# Strand edges and a helical patch: a minibinder for holo-(acyl carrier protein) synthase 2

The surface this binder covered on holo-(acyl carrier protein) synthase 2, from Enterobacteriaceae, consisted of two strand edges, the side chains between them and a neighboring helix. The 86-residue minibinder laid a strand of its own along each edge. Every structure and effect described here came from a prediction model, and real binding may differ.

Target sequence: MATHFARGILKDGHLLSVRLSSTSHNIARQLPAYRRTRYLASRALLAELLFMLYGISELPEIVTQKEGKPFFKDSHLPDFSIAYAGNIVGVALTTEGQCGLDMELLRVLRNTPQATMMEKLSIYQ

Starting binder: QILFIVLAVERYGNGFVLRFRDPASEDDDPDELLLRVRIYLEYKDEEGRRYVLRFEFEFRDRPGDDTRQVSLIRADYFVAVVDDAQ

In silico complex, binder last:
């Protein structure tokens, strides 16, 4: 029983997977470009993680709901959560109950003492 | 091709084991980003008691085209029992 986290980089054409169905691609085509990139990237990351860990060749059907996170239609599959921070997409996957994922990018700037102080304060929240 | 980092947390005894490839060397790269990751896990034990775990990880992420590397620099966890064990 395990919980896994994986992250990838969001970039047009960068996170693609042959394990996505034509249905997934059709859904993506209906989205604005930046959401389309996020949609495809997150599904690709999830699909590749599932393949690597459990040998699942095609991303299983996902139920999308108005409220709450998406989930696999087959309740015997692991639970997952998707998050974004800047140009990074992350996926958590667990066989132990339910999971949530949160991500935050922090930047450290080292120039002048004044600028450094301000940037450090913004990083740790 | 997908390049990604995988981190695993497994239950072991009355605690958890973290599996991540070796911690990378620490650098003072001014362009370096710190990625903070929180994973919330809700589960039940054998007796139906509910737990909420929060894992926190911090990764150092170095920018680069094809060799972007990530170092794990902090890992913590916190646990709470949920009263409602219906």
């Amino acid at each position: 029983m395990a919980t896994h986290f994986a992250r990838g980089i969001l970039k047009d054409g960068h996170l693609l997977s042959v394990r996505l169905s034509s249905t997934s691609h059709n859904i993506a085509r209906q989205l604005p470009a930046y959401r389309r990139t996020r949609y495809l990237a997150s599904r690709a990351l999830l699909a590749e993680l599932l393949f690597m860990l459990y040998g699942i060749s095609e991303l299983p059907e996902i139920v999308t709901q108005k409220e709450g996170k998406p989930f696999f239609k087959d309740s015997h599959l692991p639970d997952f959560s998707i998050a974004y921070a800047g140009n990074i997409v992350g996926v958590a996957l667990t066989t132990e109950g339910q999971c949530g994922l949160d991500m935050e990018l922090l930047r450290v700037l080292r120039n002048t003492p004044q600028a450094t102080m301000m940037e450090k304060l913004s990083i740790y929240q | 091709q997908i390049l990604f980092i995988v981190l695993a947390v497994e239950r072991y005894g009355n605690g958890f084991v973290l599996r991540f490839r070796d911690p990378a060397s620490e650098d003072d790269d001014p362009d370096e980003l710190l990625l903070r990751v929180r994973i919330y896990l809700e589960y039940k034990d054998e007796e139906g008691r509910r737990y909420v775990l929060r894992f926190e990880f911090e990764f150092r992420d170095r920018p680069g085209d094809d060799t972007r590397q990530v170092s794990l620099i902090r890992a913590d966890y916190f646990v709470a029992v949920v009263d409602d064990a219906q």

In each trial, a script applied one or two swaps to the running best. Swap positions always refer to the binder.

## The target's helix and the binder's flanks

Scoring the first trial, P to Y at position 23, suggested better binding. The proline had no consistent partner, whereas the tyrosine rested against the target's M52, and the pose shifted. An aromatic ring suits methionine's greasy side chain, which may explain the gain. This design became the running best.

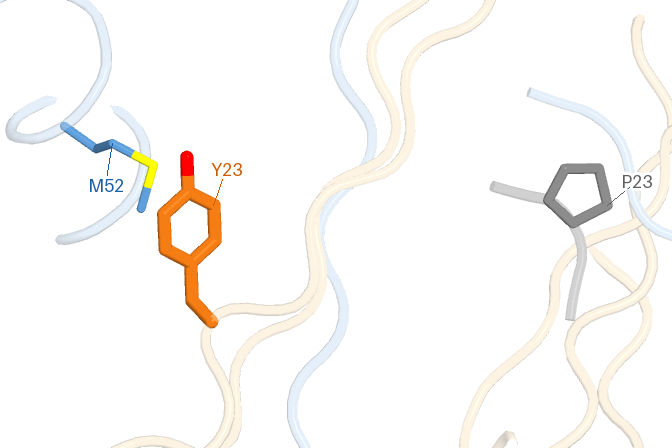
P to Y at position 23 beside target M52, with the old binder overlaid on the new pose (old side chain gray, new orange, target residues blue). Throughout, dashed lines are the polar contacts of just the one model drawn; some don't hold up in repeat predictions, and the text doesn't count them.

Against the running best, R to M at position 60 likely tied on binding. The side chain traded the target's M118 for A115, apparently an even exchange, and the arginine stayed.

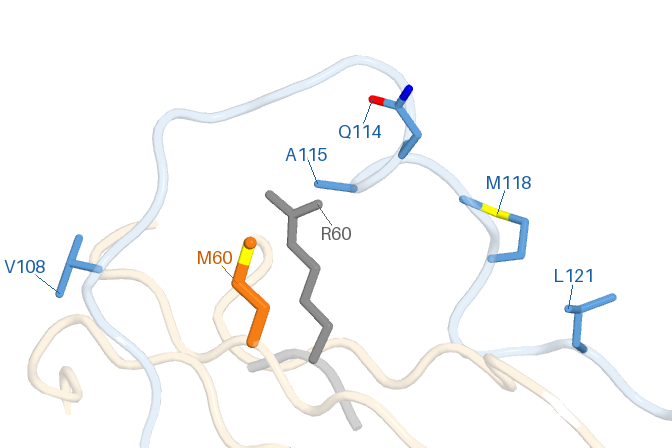
R to M at position 60, near target A115 and M118.

Trial 3, F to D at position 4 with L to Y at position 35, is worth a look because it improved predicted binding. The phenylalanine had covered the target's L45, E48, L49 and M52. In a shifted pose, the aspartate made a salt bridge and backbone hydrogen bond with target R7, while binder L3 took over much of the helix. The tyrosine kept leucine's contacts with target I88, M103 and L105, and also hydrogen-bonded to R7. Either swap could have been responsible, and both were carried forward.

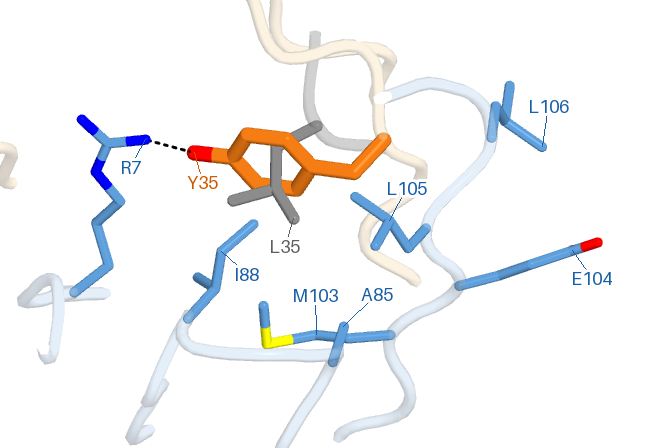
L to Y at position 35, among target R7, I88, M103 and L105.

## Along the paired strands

Scoring A to Q at position 8 with D to R at position 22 suggested poorer binding. Glutamine touched the target's H4 as alanine had, and neither residue at 22 reliably reached the target. The contacts left the drop unexplained, and the pair was discarded.

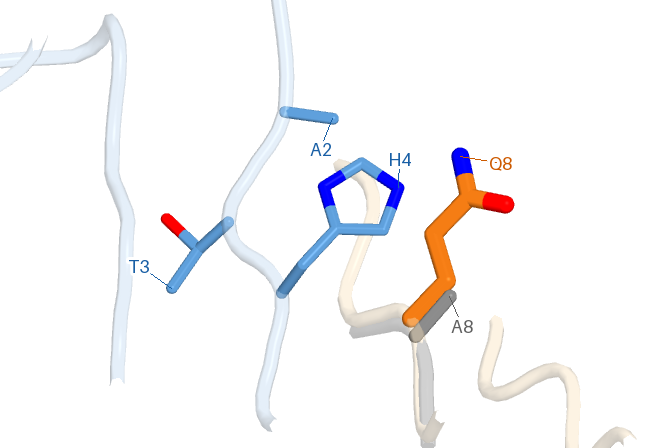
A to Q at position 8, beside target T3 and H4.

Against the running best, Y to A at position 40 likely lost heavily on binding. The backbone hydrogen bond to target G100 survived, but the packing against it vanished and the pose moved. Glycine leaves a bare spot that a flat ring can cover, and alanine was probably too small. The tyrosine stayed.

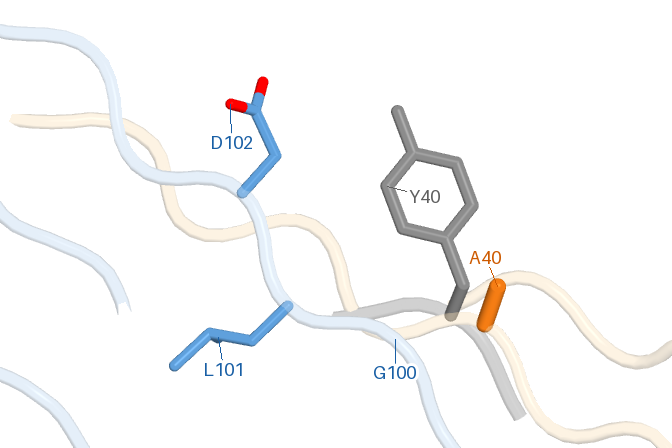
Y to A at position 40, opposite target G100.

I to L at position 5 with A to Q at position 8 is worth a look because it didn't move predicted binding. Leucine kept isoleucine's backbone bond and packing with target R7 and also reached F5, while glutamine stayed on H4. Strand pairing seemed to tolerate both, though neither was adopted.

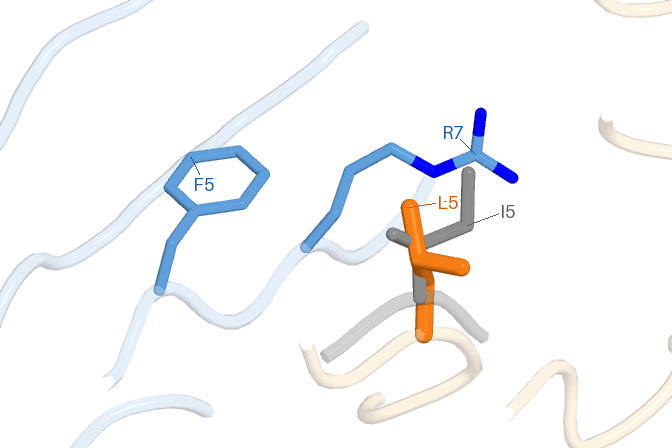
I to L at position 5, beside target F5 and R7.

Scoring D to H at position 31 with E to R at position 42 suggested weaker binding. Histidine exchanged aspartate's hydrogen bond to the target's N111 backbone for one to R110, plus contact with V108. Position 42 kept its backbone bond to target Q98. Removing acids from an interface bearing several target arginines may have hurt, but the contacts did not settle it. Both swaps were dropped.

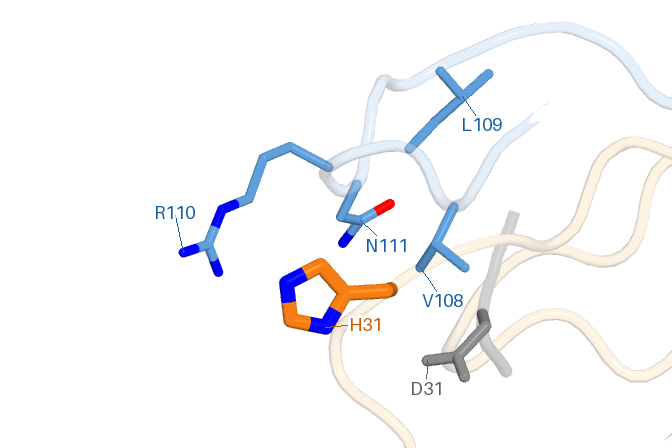
D to H at position 31, near target V108, R110 and N111.

Against the running best, I to F at position 39 with V to Y at position 70 likely lost by a wide margin. Isoleucine had leaned on target F5, while phenylalanine met T3, A92, C99 and L101 instead. The tyrosine reached target R7, which valine had not. The pose shifted and binder E32 lost its backbone bond to target L109, so the extra bulk may have disturbed the fit. Neither was kept.

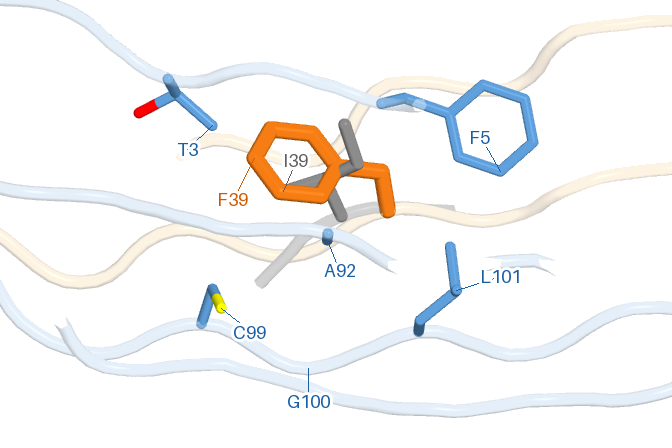
I to F at position 39, among target T3, F5, A92, C99 and L101.

L to S at position 7 with P to M at position 63 is worth a look because it sharply impaired predicted binding. Leucine had packed against target F5 and bonded to its backbone, but serine only grazed H4 in an altered pose. Position 63 had no lasting contact either way, making leucine's loss the likelier cause. The running best stood.

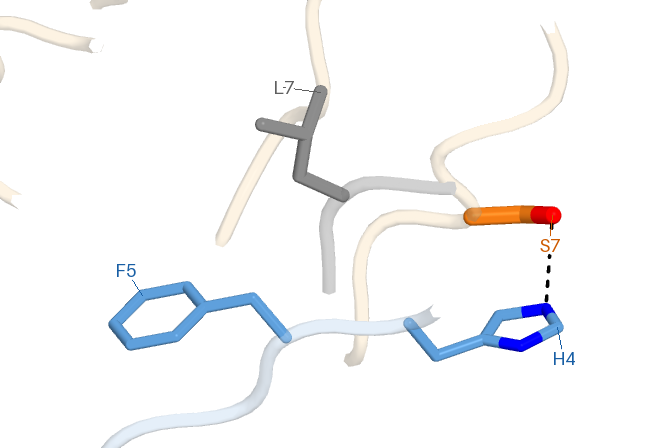
L to S at position 7, beside target H4 and F5.

Scoring A to Q at position 8 alone suggested unchanged binding. Both residues touched target H4, and alanine was retained. In hindsight, this pointed to the arginine at 22, alone or in combination, as the trouble in trial 4.

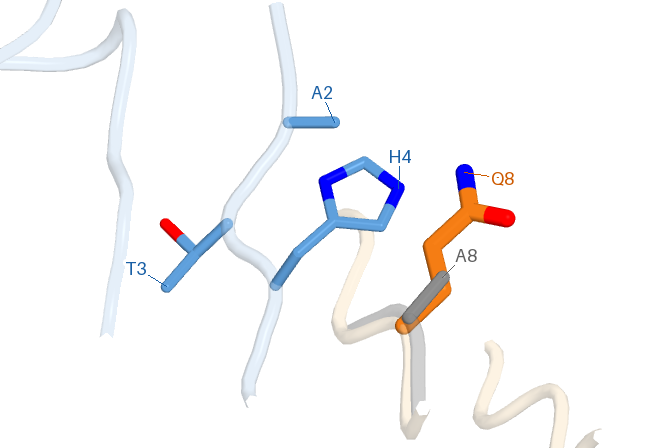
A to Q at position 8, near target A2, T3 and H4.

## Target R7, target G100 and the binder's N-terminal loop

Against the running best, R to I at position 68 likely lost on binding. The arginine had sat near the target's R7, so removing it might have relieved repulsion. Yet isoleucine hardly reached R7, and binder D4 and I5 lost their backbone bonds to it. The arginine, which may have supported the local arrangement, stayed.

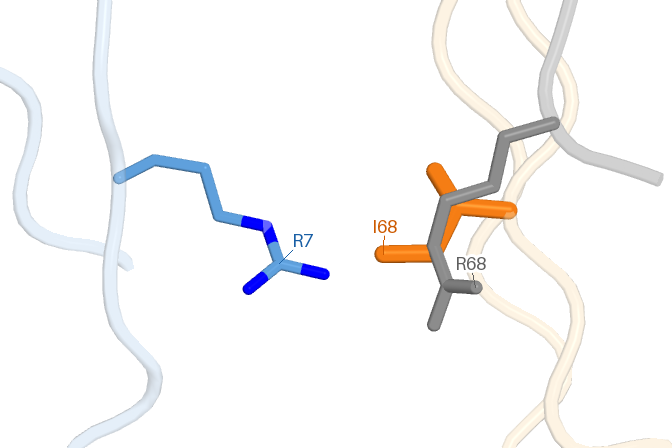
R to I at position 68, near target R7.

Y to R at position 40 is worth a look because it impaired predicted binding. Like alanine, arginine kept the backbone bond to target G100 but lost the packing, and the pose shifted. Length apparently could not replace the ring, so the swap was set aside.

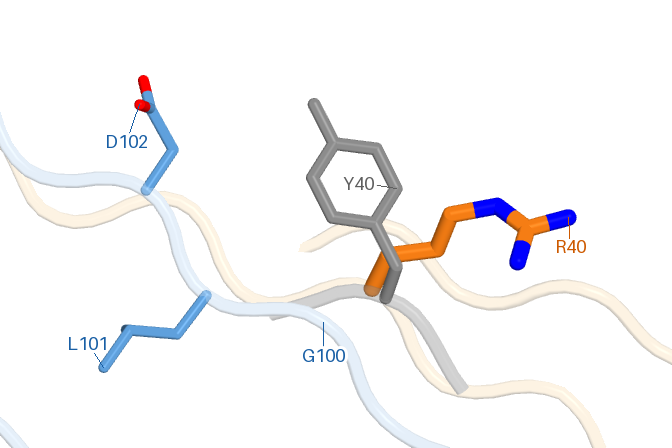
Y to R at position 40, beside target G100, L101 and D102.

Scoring I to Q at position 2 with V to F at position 9 suggested much poorer binding. Isoleucine had nestled against target L15, A44, L45 and E48, whereas glutamine found no stable partner as the pose moved. Phenylalanine kept valine's backbone bond to target T3 and added packing there. Losing a hydrophobic anchor seemed the likelier cause, and neither swap was retained.

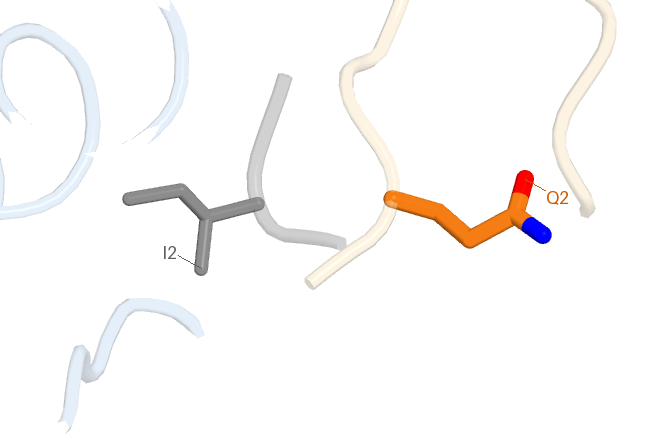
I to Q at position 2, with the old binder overlaid on the new pose and no target residue close enough to draw.

Against the running best, I to L at position 2 with D to F at position 4 likely lost badly. Leucine reached only L15 of the target patch that isoleucine had covered. Phenylalanine lay against target R7 without aspartate's salt bridge or backbone bond. Either loss could have mattered, and both swaps were rejected.

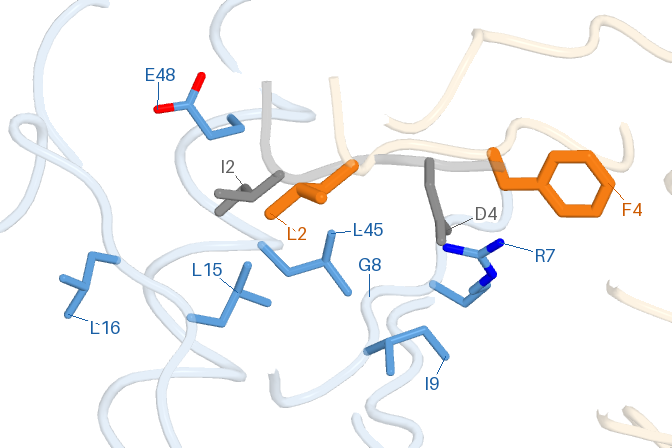
I to L at position 2 and D to F at position 4, near target R7, L15, L45 and E48.

## The target's edge from T94 to R107

R to M at position 36 with R to Y at position 60 is worth a look because it left predicted binding about level. Methionine preserved the backbone bond to target E104 and the packing on L106, suggesting that charge was dispensable there. Position 60 lost a like-charge approach to target R107 but gained no partner. Both arginines stayed.

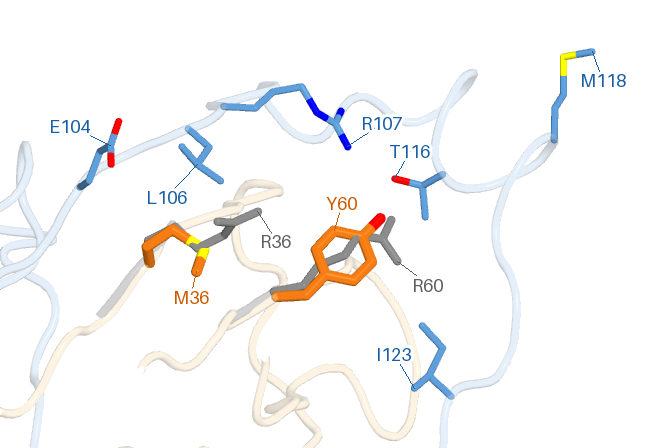
R to M at position 36 and R to Y at position 60, near target E104, L106 and R107.

Scoring L to S at position 7 with R to K at position 38 suggested far weaker binding. Serine held the backbone bond to target F5 this time, but again lost the packing. Lysine kept the backbone bond to target D102 without arginine's salt bridges to D102 and E104. The pose shifted, and the resemblance to trial 9 cast suspicion on serine, though it was never tested alone. The pair was dropped.

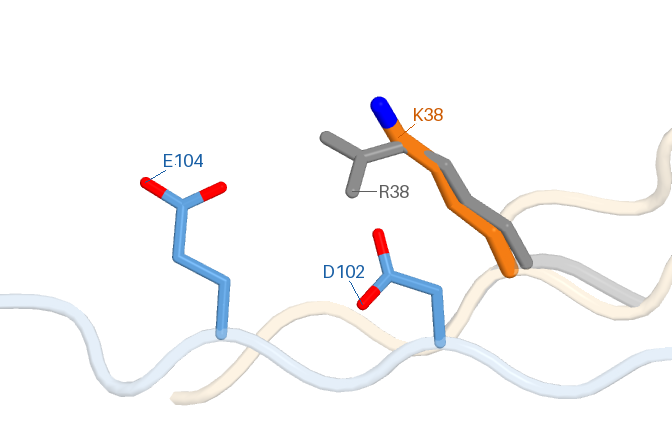
R to K at position 38, beside target D102 and E104.

Against the running best, L to V at position 41 with D to E at position 61 likely won on binding. Valine kept leucine's contact with target E96 but left T94, and glutamate maintained the salt bridge to target R7. Elsewhere, binder R11 bonded to the backbone of target M1 and binder R36 bridged to target E104, although binder D4 and I5 lost their backbone bonds to R7. The strands may have settled more comfortably, but neither swap could be credited alone. Both were kept.

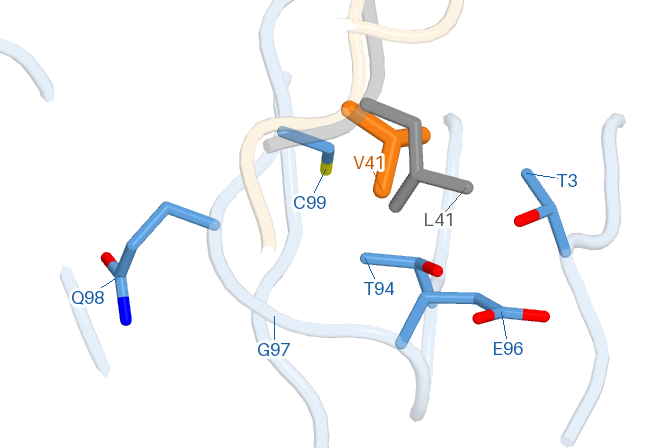
L to V at position 41, near target T94, E96 and Q98.

## What this target wants

The best design overall carried the swaps from trials 1, 3 and 17. It was predicted to bind far better than the start, with a confidently modelled interface.

Final binder: QILDIVLAVERYGNGFVLRFRDYASEDDDPDELLYRVRIYVEYKDEEGRRYVLRFEFEFRERPGDDTRQVSLIRADYFVAVVDDAQ

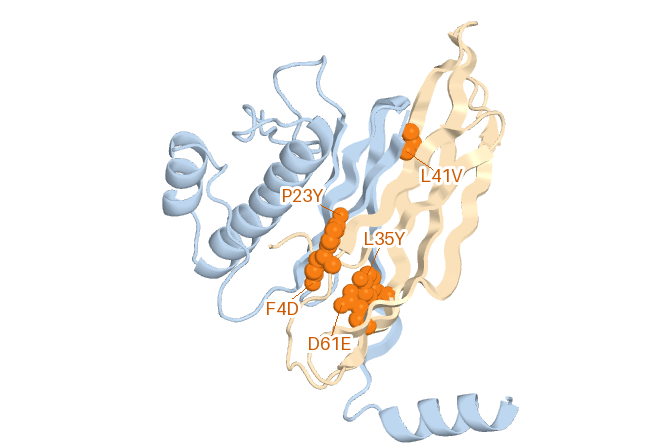
The whole final complex, target pale blue and binder pale orange, with side chains that differ from the start as orange spheres.

The predictions favored backbone pairing along both target edges, through binder positions 7, 9 and 11 on one side and the even positions from 32 to 42 on the other. The clearest side-chain preference was tyrosine at 40, over target G100. Paired swaps also pointed to isoleucine at 2 against the helix, leucine at 7 on target F5, and a modest hydrophobe at 39. The favored designs placed acids at 4 and 61 beside target R7, tyrosine at 35 on target I88, M103 and L105, and tyrosine at 23. Positions 5, 8, 36 and 60 tolerated the alternatives tried.

The predictions argued against removing the ring at 40, replacing arginine at 68 with isoleucine and, less certainly, putting polar residues at 2 or 7 or extra bulk at 39 and 70.